The target is a bacterial methylated-DNA--protein-cysteine methyltransferase, a DNA repair protein, with this sequence: MNEVQMKCETTIGTIFISATSDYITRIFWTKAPVSFVSLDSRTKEAILIKKAKKQIDEYLAGKRKEFDLPIFYEGTTFQKEVWRELCNIPYGKTINYSELAIKVKRPKAVRAVGSANGKNPLSIVVPCHRVIGKSGELSGYAGGVKIKEALLKLEGLK

The starting design is a 72-residue minibinder: SVDDFMVSFLAKNGFGGTAFDYLPEFIVFIVEEEDFEDDDELFDLLDSMSDEEKEEFLKKLIPKFKEKVKNQ

Predicted starting complex, target first:
């Protein structure tokens, strides 16, 4: 599986989008250990990355609430269970970490769920920013509190 | 931190570079295996321990955890 990345500028900062020919595999705040592809490239991977970038820009502009992208993520069984449940949190809604732990059928493992949430490989598209602390705390976001706050404000929650 | 200790422990006990990814699974395993009320209780206990006490505690659990992970 040939995975490549592109450095992308957005209104909330720099992101790095990775893809194979078939899937978006990473959207994150730091570069991945894979080769870069140029903006001018016409490979399947570059076309898919540009599709993801376009949809992210639409979301950040308030013009998109849901993503239409083929995504793929690897992780431990527990991580994937958490990330799958994140995808069920609707635009404009939040849950707390205890509620997420219940949803993955691990109500005793709130810290473990928080840890897995923070390791989300597909920022924005897999909505880990929609999970907050019980008292409204915004800690635990890989892009930092300011980005998490901006995404929540965009969705009408701040 | 307890998190950093547990990641280091996993790395030294067979997980190497994957240790960071398995930390949440290890926490879930310990909470269930040792019948803690929740993982806050586990972390409170570990915070109260010296590094030597933590290692002794986790070392007893690692063989069964490794077996569980290998069977996934």
């Amino acid at each position: 599986m040939n995975e490549v990345q592109m450095k992308c500028e957005t209104t909330i900062g720099t992101i790095f989008i990775s893809a194979t020919s078939d899937y978006i595999t990473r959207i994150f705040w730091t570069k991945a250990p894979v080769s870069f592809v140029s903006l001018d490239s016409r490979t399947k991977e570059a076309i898919l990355i540009k599709k993801a970038k376009k949809q992210i820009d639409e979301y950040l502009a308030g013009k998109r609430k849901e993503f239409d992208l083929p995504i793929f993520y690897e992780g431990t069984t527990f991580q994937k269970e958490v990330w799958r449940e994140l995808c069920n949190i609707p635009y404009g809604k939040t849950i707390n970490y205890s509620e997420l732990a219940i949803k993955v059928k691990r109500p005793k493992a709130v810290r473990a769920v928080g840890s897995a949430n923070g390791k989300n490989p597909l920022s924005i598209v897999v909505p880990c920013h929609r999970v907050i602390g019980k008292s409204g705390e915004l800690s635990g976001y890989a892009g930092g509190v300011k980005i998490k706050e901006a995404l929540l404000k965009l969705e009408g929650l701040k | 931190s307890v998190d950093d200790f547990m990641v280091s422990f996993l790395a030294k006990n067979g997980f190497g570079g994957t240790a960071f990814d398995y930390l949440p699974e290890f926490i879930v395993f310990i909470v269930e295996e040792e019948d803690f009320e929740d993982d806050d209780e586990l972390f409170d206990l570990l915070d109260s321990m010296s590094d030597e006490e933590k290692e002794e505690f986790l070392k007893k659990l690692i063989p069964k955890f490794k077996e569980k992970v290998k069977n996934q």

The site has two parts. Target residues Thr76, Thr77, Phe78 and Gln79 form the start of a helix, while a loop and helix running from Arg106 to Lys119 carry several positive charges. The binder meets them mainly with its second and third helices and the loop between. Residues numbered 76 or higher always belong to the target.

All structures and binding effects here come from a prediction model, not from experiments. Each design is made from, and compared with, the working design, meaning the best one so far.

We begin with E25Y in the second helix, which is predicted to be severely damaging. Binder Glu25 hydrogen-bonds to target Thr76 and the backbone of Phe78, and rests against the Phe78 ring. With tyrosine, the model cannot place the binder reliably. A bulky aromatic side chain may not fit here.

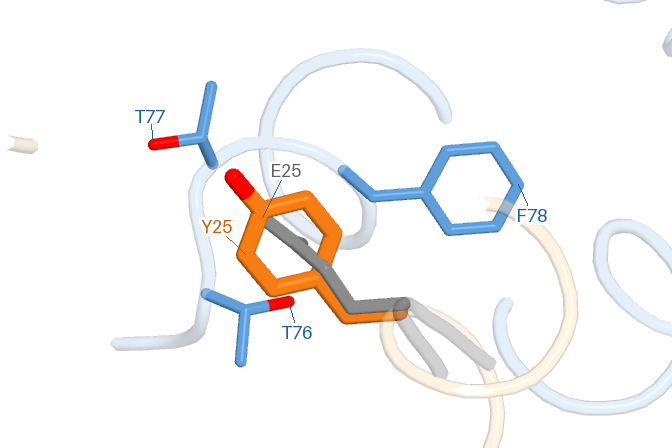
E25Y beside Thr76, Thr77 and Phe78, with the old side chain in gray, the new one in orange and target residues in blue. In every panel, a dashed line is a polar contact in that particular model; only those that persist from model to model count as bonds in the text.

D40W, in the third helix, is predicted to be tolerated, with no gain. Binder Asp40 lies against target Arg111 and forms a salt bridge with it. Tryptophan keeps only the packing, so either the bridge is worth little or the ring compensates. The swap is not kept.

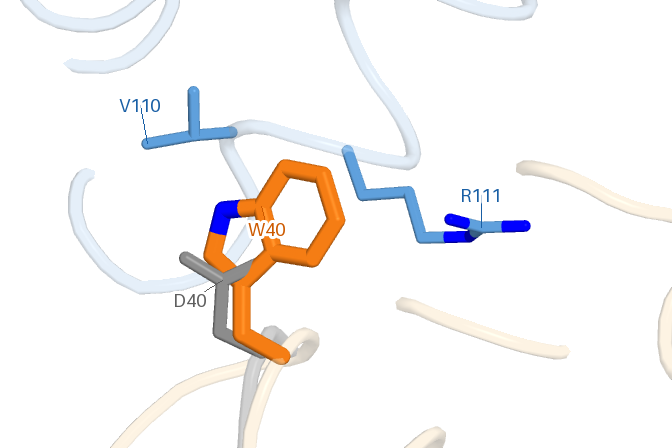
D40W with target Val110 and Arg111.

With D21N, computed binding goes down. Binder Asp21 has a backbone hydrogen bond with target Gln79, and the asparagine variant has no dependable pose. The shape hardly changes, so the lost negative charge may matter near this basic surface.

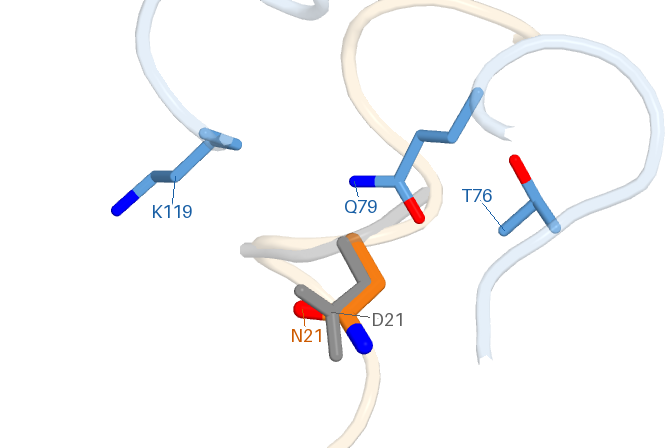
D21N with target Thr76, Gln79 and Lys119.

The design carrying P24D is predicted to bind much better. Binder Pro24 packs against target Phe78 and Ala112. Aspartate keeps both contacts, adds packing and a hydrogen bond with Ser115, and forms a salt bridge with Lys119. Binder Phe20 also gains a backbone hydrogen bond with Lys119, although binder Lys68 now sits near the like-charged Arg106. A short carboxylate apparently satisfies polar partners that proline cannot. This becomes the working design.

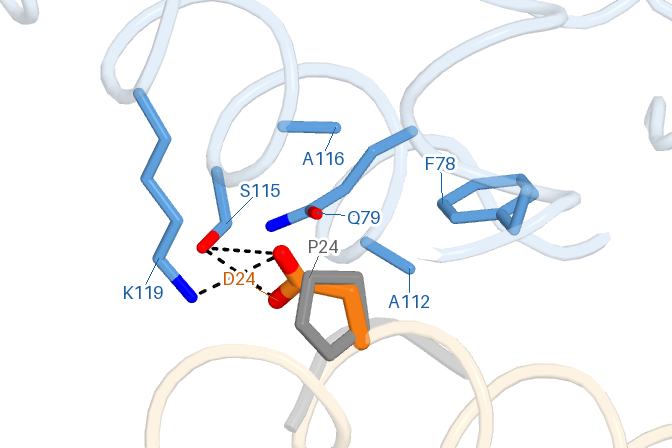
P24D with target Phe78, Ala112, Ser115 and Lys119.

T18N leaves computed binding essentially unchanged. Neither side chain at this second-helix position makes lasting contact with the target. Binder Asp21 picks up a hydrogen bond to Gln79 without evident benefit, and Thr18 stays.

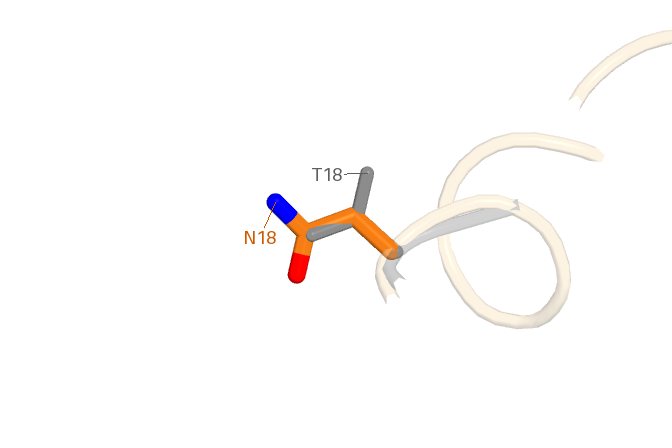
T18N, with no target residue close enough to draw.

Together, V28I and E37W are computed to be highly unfavorable. Binder Val28 nestles against target Phe78 and Arg106, while Glu37, in the loop, only grazes Lys108. The variant cannot be docked with confidence. Isoleucine could crowd its neighbors or tryptophan could disturb the loop, but the pair cannot tell us which.

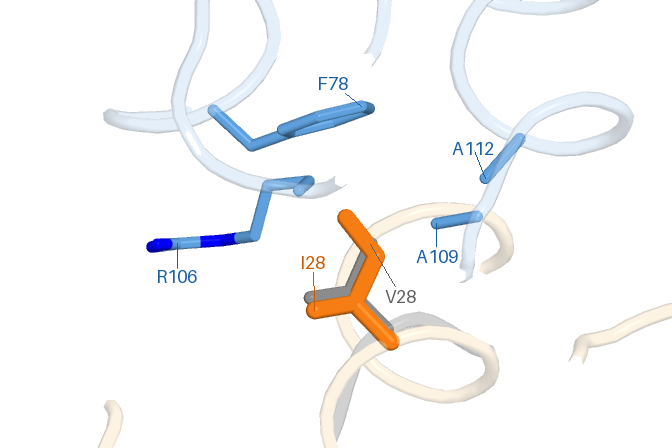
V28I with target Phe78, Arg106, Ala109 and Ala112.

S8N is predicted to be tolerated but no better. This first-helix position has no stable target contact before or after, which fits a neutral exchange of small polar residues. Ser8 remains.

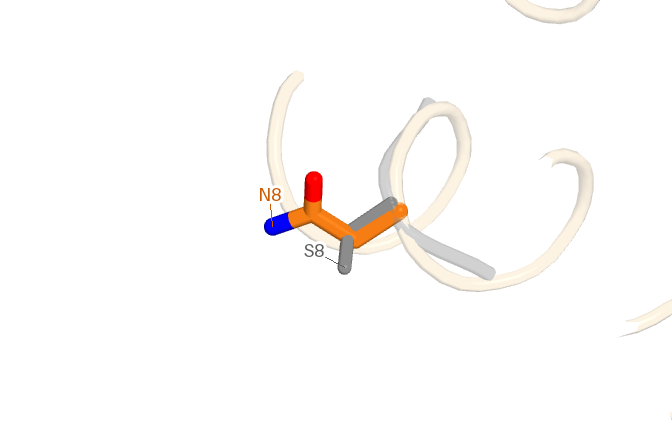
S8N, with no target residue within drawing range.

Computed binding falls steeply when E32V is combined with Q72M. Binder Glu32 forms a salt bridge with target Arg106, and the C-terminal Gln72 touches and hydrogen-bonds to Thr77. Two polar contacts are given up for nonpolar side chains, and no reliable pose emerges. Either swap could be responsible.

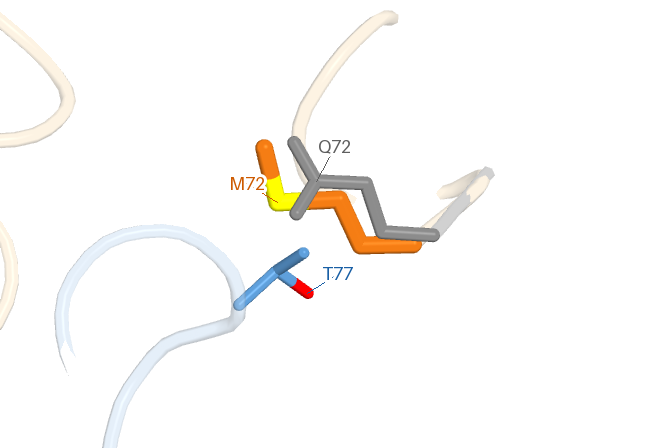
Q72M beside target Thr77.

The design with D3E and D24P is predicted to bind far worse. Binder position 3, in the first helix, has no persistent contact as either acid. Proline at 24 still packs on target Phe78, Ala112 and Ser115, but loses the Ser115 hydrogen bond and Lys119 salt bridge. Phe20's backbone bond to Lys119 also goes. Since P24D was tested alone, its reversal is the likely cause.

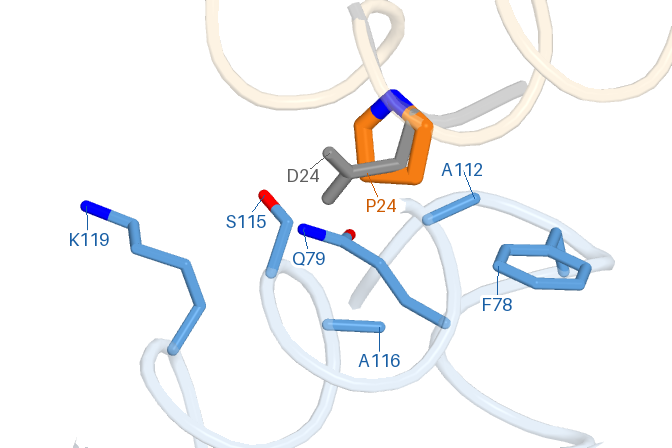
D24P with target Phe78, Ala112, Ser115 and Lys119.

D39K, in the third helix, is computed to be strongly unfavorable. Binder Asp39 shares a backbone-to-backbone hydrogen bond with target Lys108, packs on Ala109 and Arg111, and hydrogen-bonds to the backbone of Val110, Arg111 and Ala112. This resembles helix capping, where a carboxylate accepts bonds from the free NH groups at a helix's start. Lysine's side chain cannot do that, and the model finds no convincing placement.

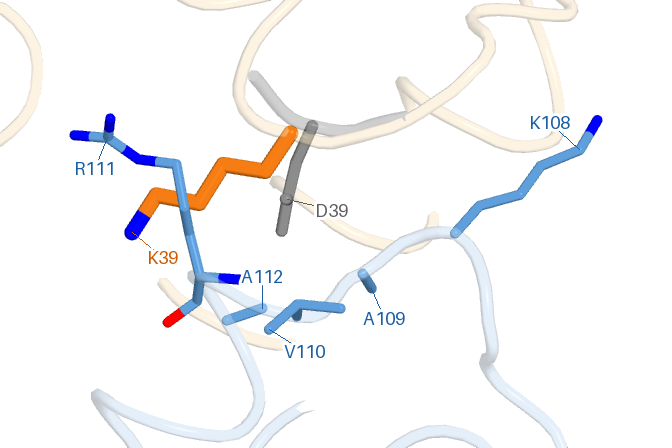
D39K, laid onto the earlier design's pose, with target residues Lys108 through Ala112.

D3S makes no appreciable difference to computed binding. Neither aspartate nor serine holds a contact with the target here. Binder Asp24 gains some packing on Ala116, but the working design stays as it is.

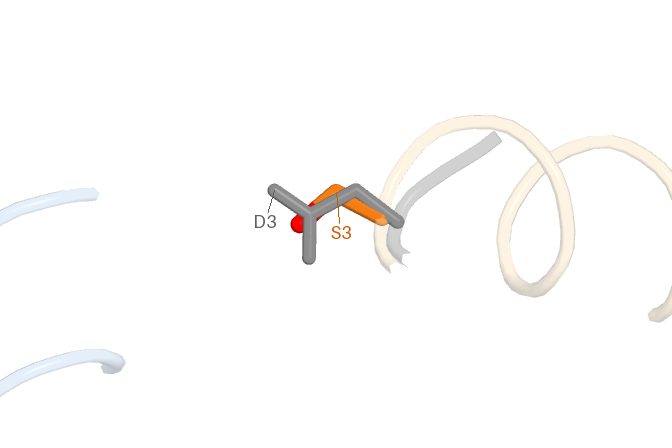
D3S, with no target residue near enough to show.

Q72R is predicted to be damaging. Like the binder's glutamine, arginine lies against target Thr77, but it loses the hydrogen bond and brings a positive charge close to Arg106. Both changes plausibly contribute.

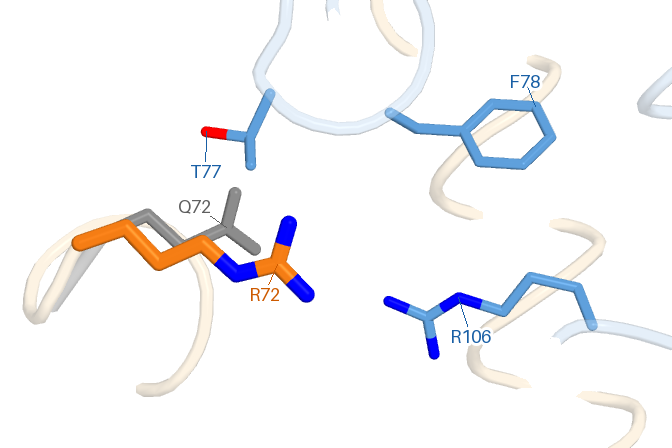
Q72R with target Thr77, Phe78 and Arg106.

Pairing E25V with D39L sends computed binding sharply down. Neither nonpolar side chain can replace the hydrogen bonds that binder Glu25 makes around target Thr76 and Phe78, or those Asp39 makes to the backbone from Val110 to Ala112. The pose becomes uncertain. Losing the cap could suffice, so we learn little about valine at 25.

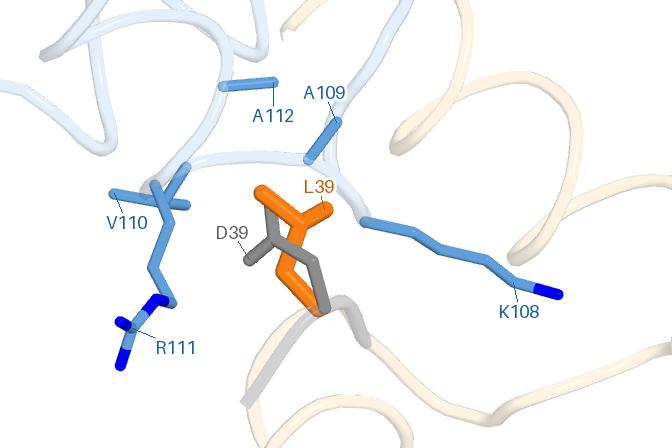
D39L, overlaid on the earlier design's pose, with target residues Lys108 through Ala112.

With E32S, the binder is predicted to bind worse. Serine is short and uncharged, and the salt bridge from binder Glu32 to target Arg106 disappears with nothing in its place. This single swap suggests that the bridge is useful.

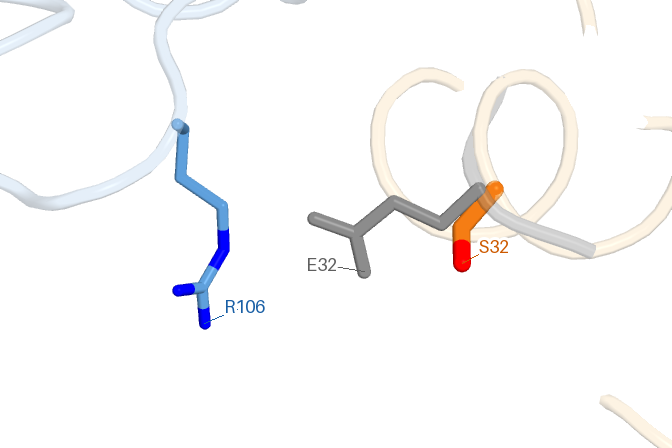
E32S beside target Arg106.

D39E is predicted to be very damaging. The binder's glutamate still hydrogen-bonds to the target backbone at Val110, Arg111 and Ala112, but the backbone-to-backbone bond with Lys108 is lost. So is the packing of binder Asp24 on Ser115, Ile27 on Ala112 and Asp38 on Lys108. The extra methylene probably pushes the binder out of position, so length seems to matter as well as charge.

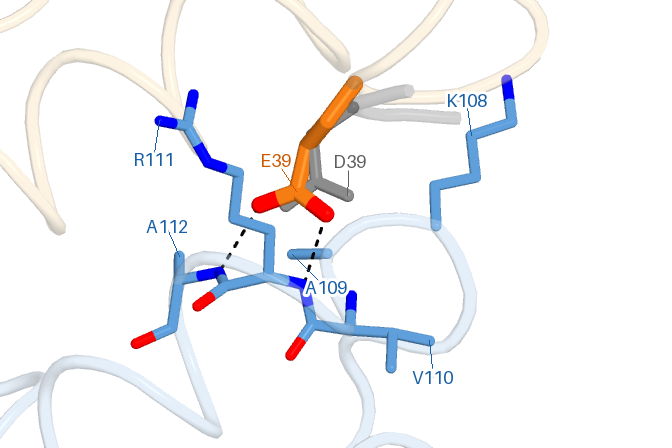
D39E with target residues Lys108 through Ala112.

The combination of F43W and L61H is computed to be favorable. Binder residue 43, in the third helix, packs on target Arg111 before and after, while residue 61, in the fourth, has no regular target contact. Asp21 gains a hydrogen bond to Gln79, but the Asp24–Ser115 and Ile27–Ala112 packing and Asp39's bond to Val110 are lost. Tryptophan's larger ring may suit the arginine better, though neither swap can be credited separately. Both enter the working design.

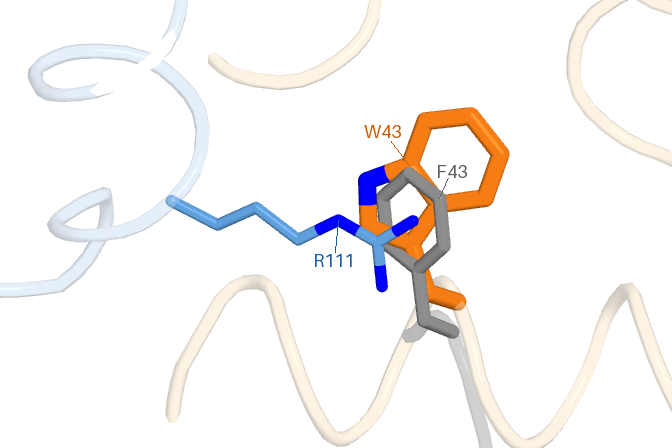
F43W beside target Arg111.

E25S is predicted to be advantageous. In the current working design, binder Glu25 hydrogen-bonds to target Thr76 and packs on Phe78, whereas serine only brushes them. Meanwhile, Asp39 recovers its bond to the Val110 backbone. The local contacts do not explain the gain, but a smaller residue may let the binder settle better, which also fits the tyrosine result. Ser25 is carried forward.

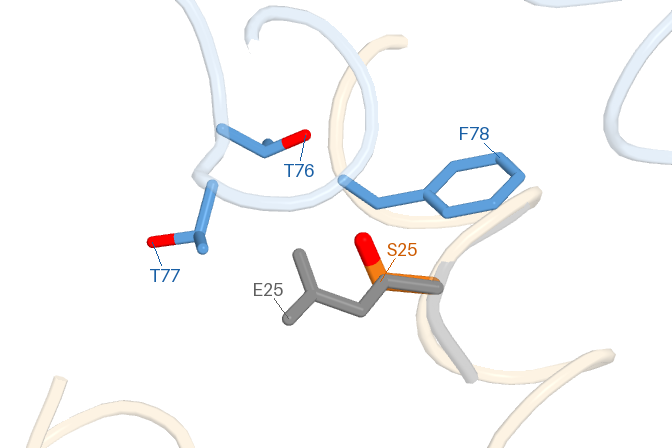
E25S with target Thr76, Thr77 and Phe78.

After D24S, computed binding drops markedly. Serine packs on target Phe78 and Ala112 but retains neither the Ser115 hydrogen bond nor the Lys119 salt bridge. Binder Phe20 loses its backbone bond to Lys119, and Asp3 loses a salt bridge it has by now formed with Arg111. Restored Ile27–Ala112 and Asp40–Arg111 contacts do not compensate. Polarity alone seems insufficient at 24, so aspartate stays.

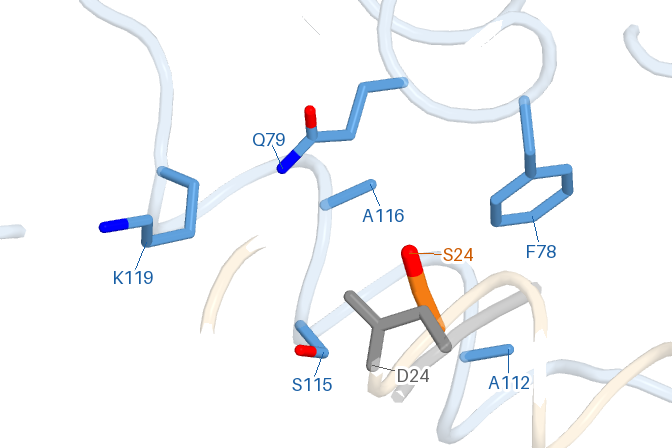
D24S with target Phe78, Ala112, Ser115 and Lys119.

The design with W43F and Q72R is predicted to bind much worse. Binder Phe43 still packs on target Arg111, but Arg72 scarcely reaches Thr77 and makes no hydrogen bond to it. The Asp3–Arg111 bridge and Asp21–Gln79 bond vanish, while the Ile27–Ala112 and Asp40–Arg111 contacts return. Q72R alone had a smaller computed cost in an earlier design, which hints that Trp43 helps but does not establish it. Neither swap is kept.

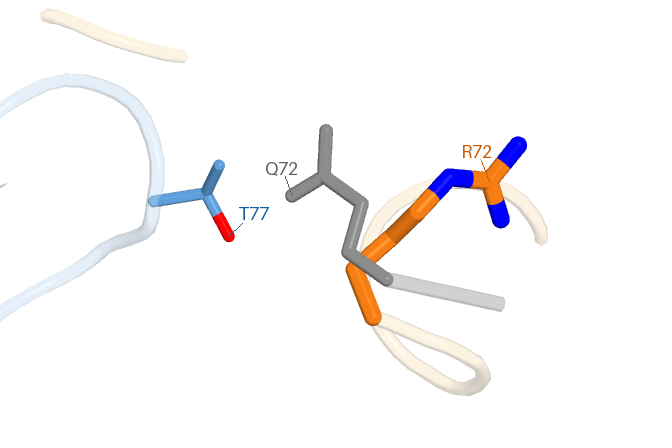
Q72R beside target Thr77.

The best design overall carries P24D, E25S, F43W and L61H. It has a confidently modelled interface and is predicted to bind far better than the starting design: SVDDFMVSFLAKNGFGGTAFDYLDSFIVFIVEEEDFEDDDELWDLLDSMSDEEKEEFLKKHIPKFKEKVKNQ

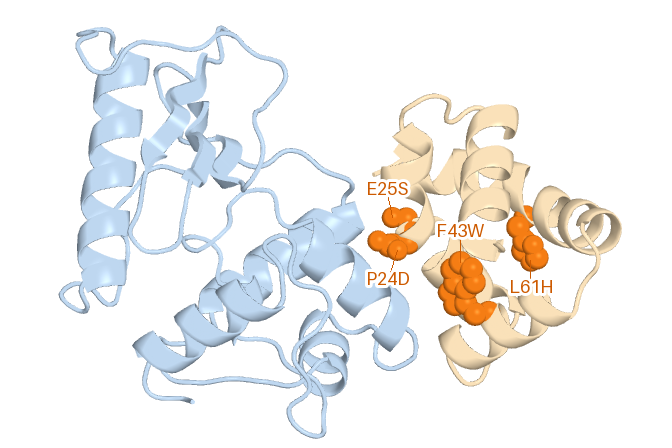
The whole final complex, with the target in pale blue, the binder in pale orange and side chains that differ from the start as orange spheres.

For this target, the predictions favor precisely placed acids on the binder. The clearest are Asp24, reaching target Ser115 and Lys119, and Asp39, capping the backbone from Val110 to Ala112. Glu32 pairs with Arg106, and aspartate is preferred to asparagine at 21, near Gln79. Around these, the predictions favor a small serine at 25 and a hydrogen-bonding glutamine at 72, against Thr77. Val28 supplies compact packing on Phe78 and Arg106, and Trp43 an aromatic face for Arg111, though neither was varied alone. Binder positions 3, 8, 18 and 40 tolerate the single swaps tried.

The predictions argue against a bulky ring at 25, removing the charge at 21, 24 or 32, and adding an arginine at 72, near target Arg106. They also argue against replacing Asp39, where even an acid one carbon longer carries a large computed cost.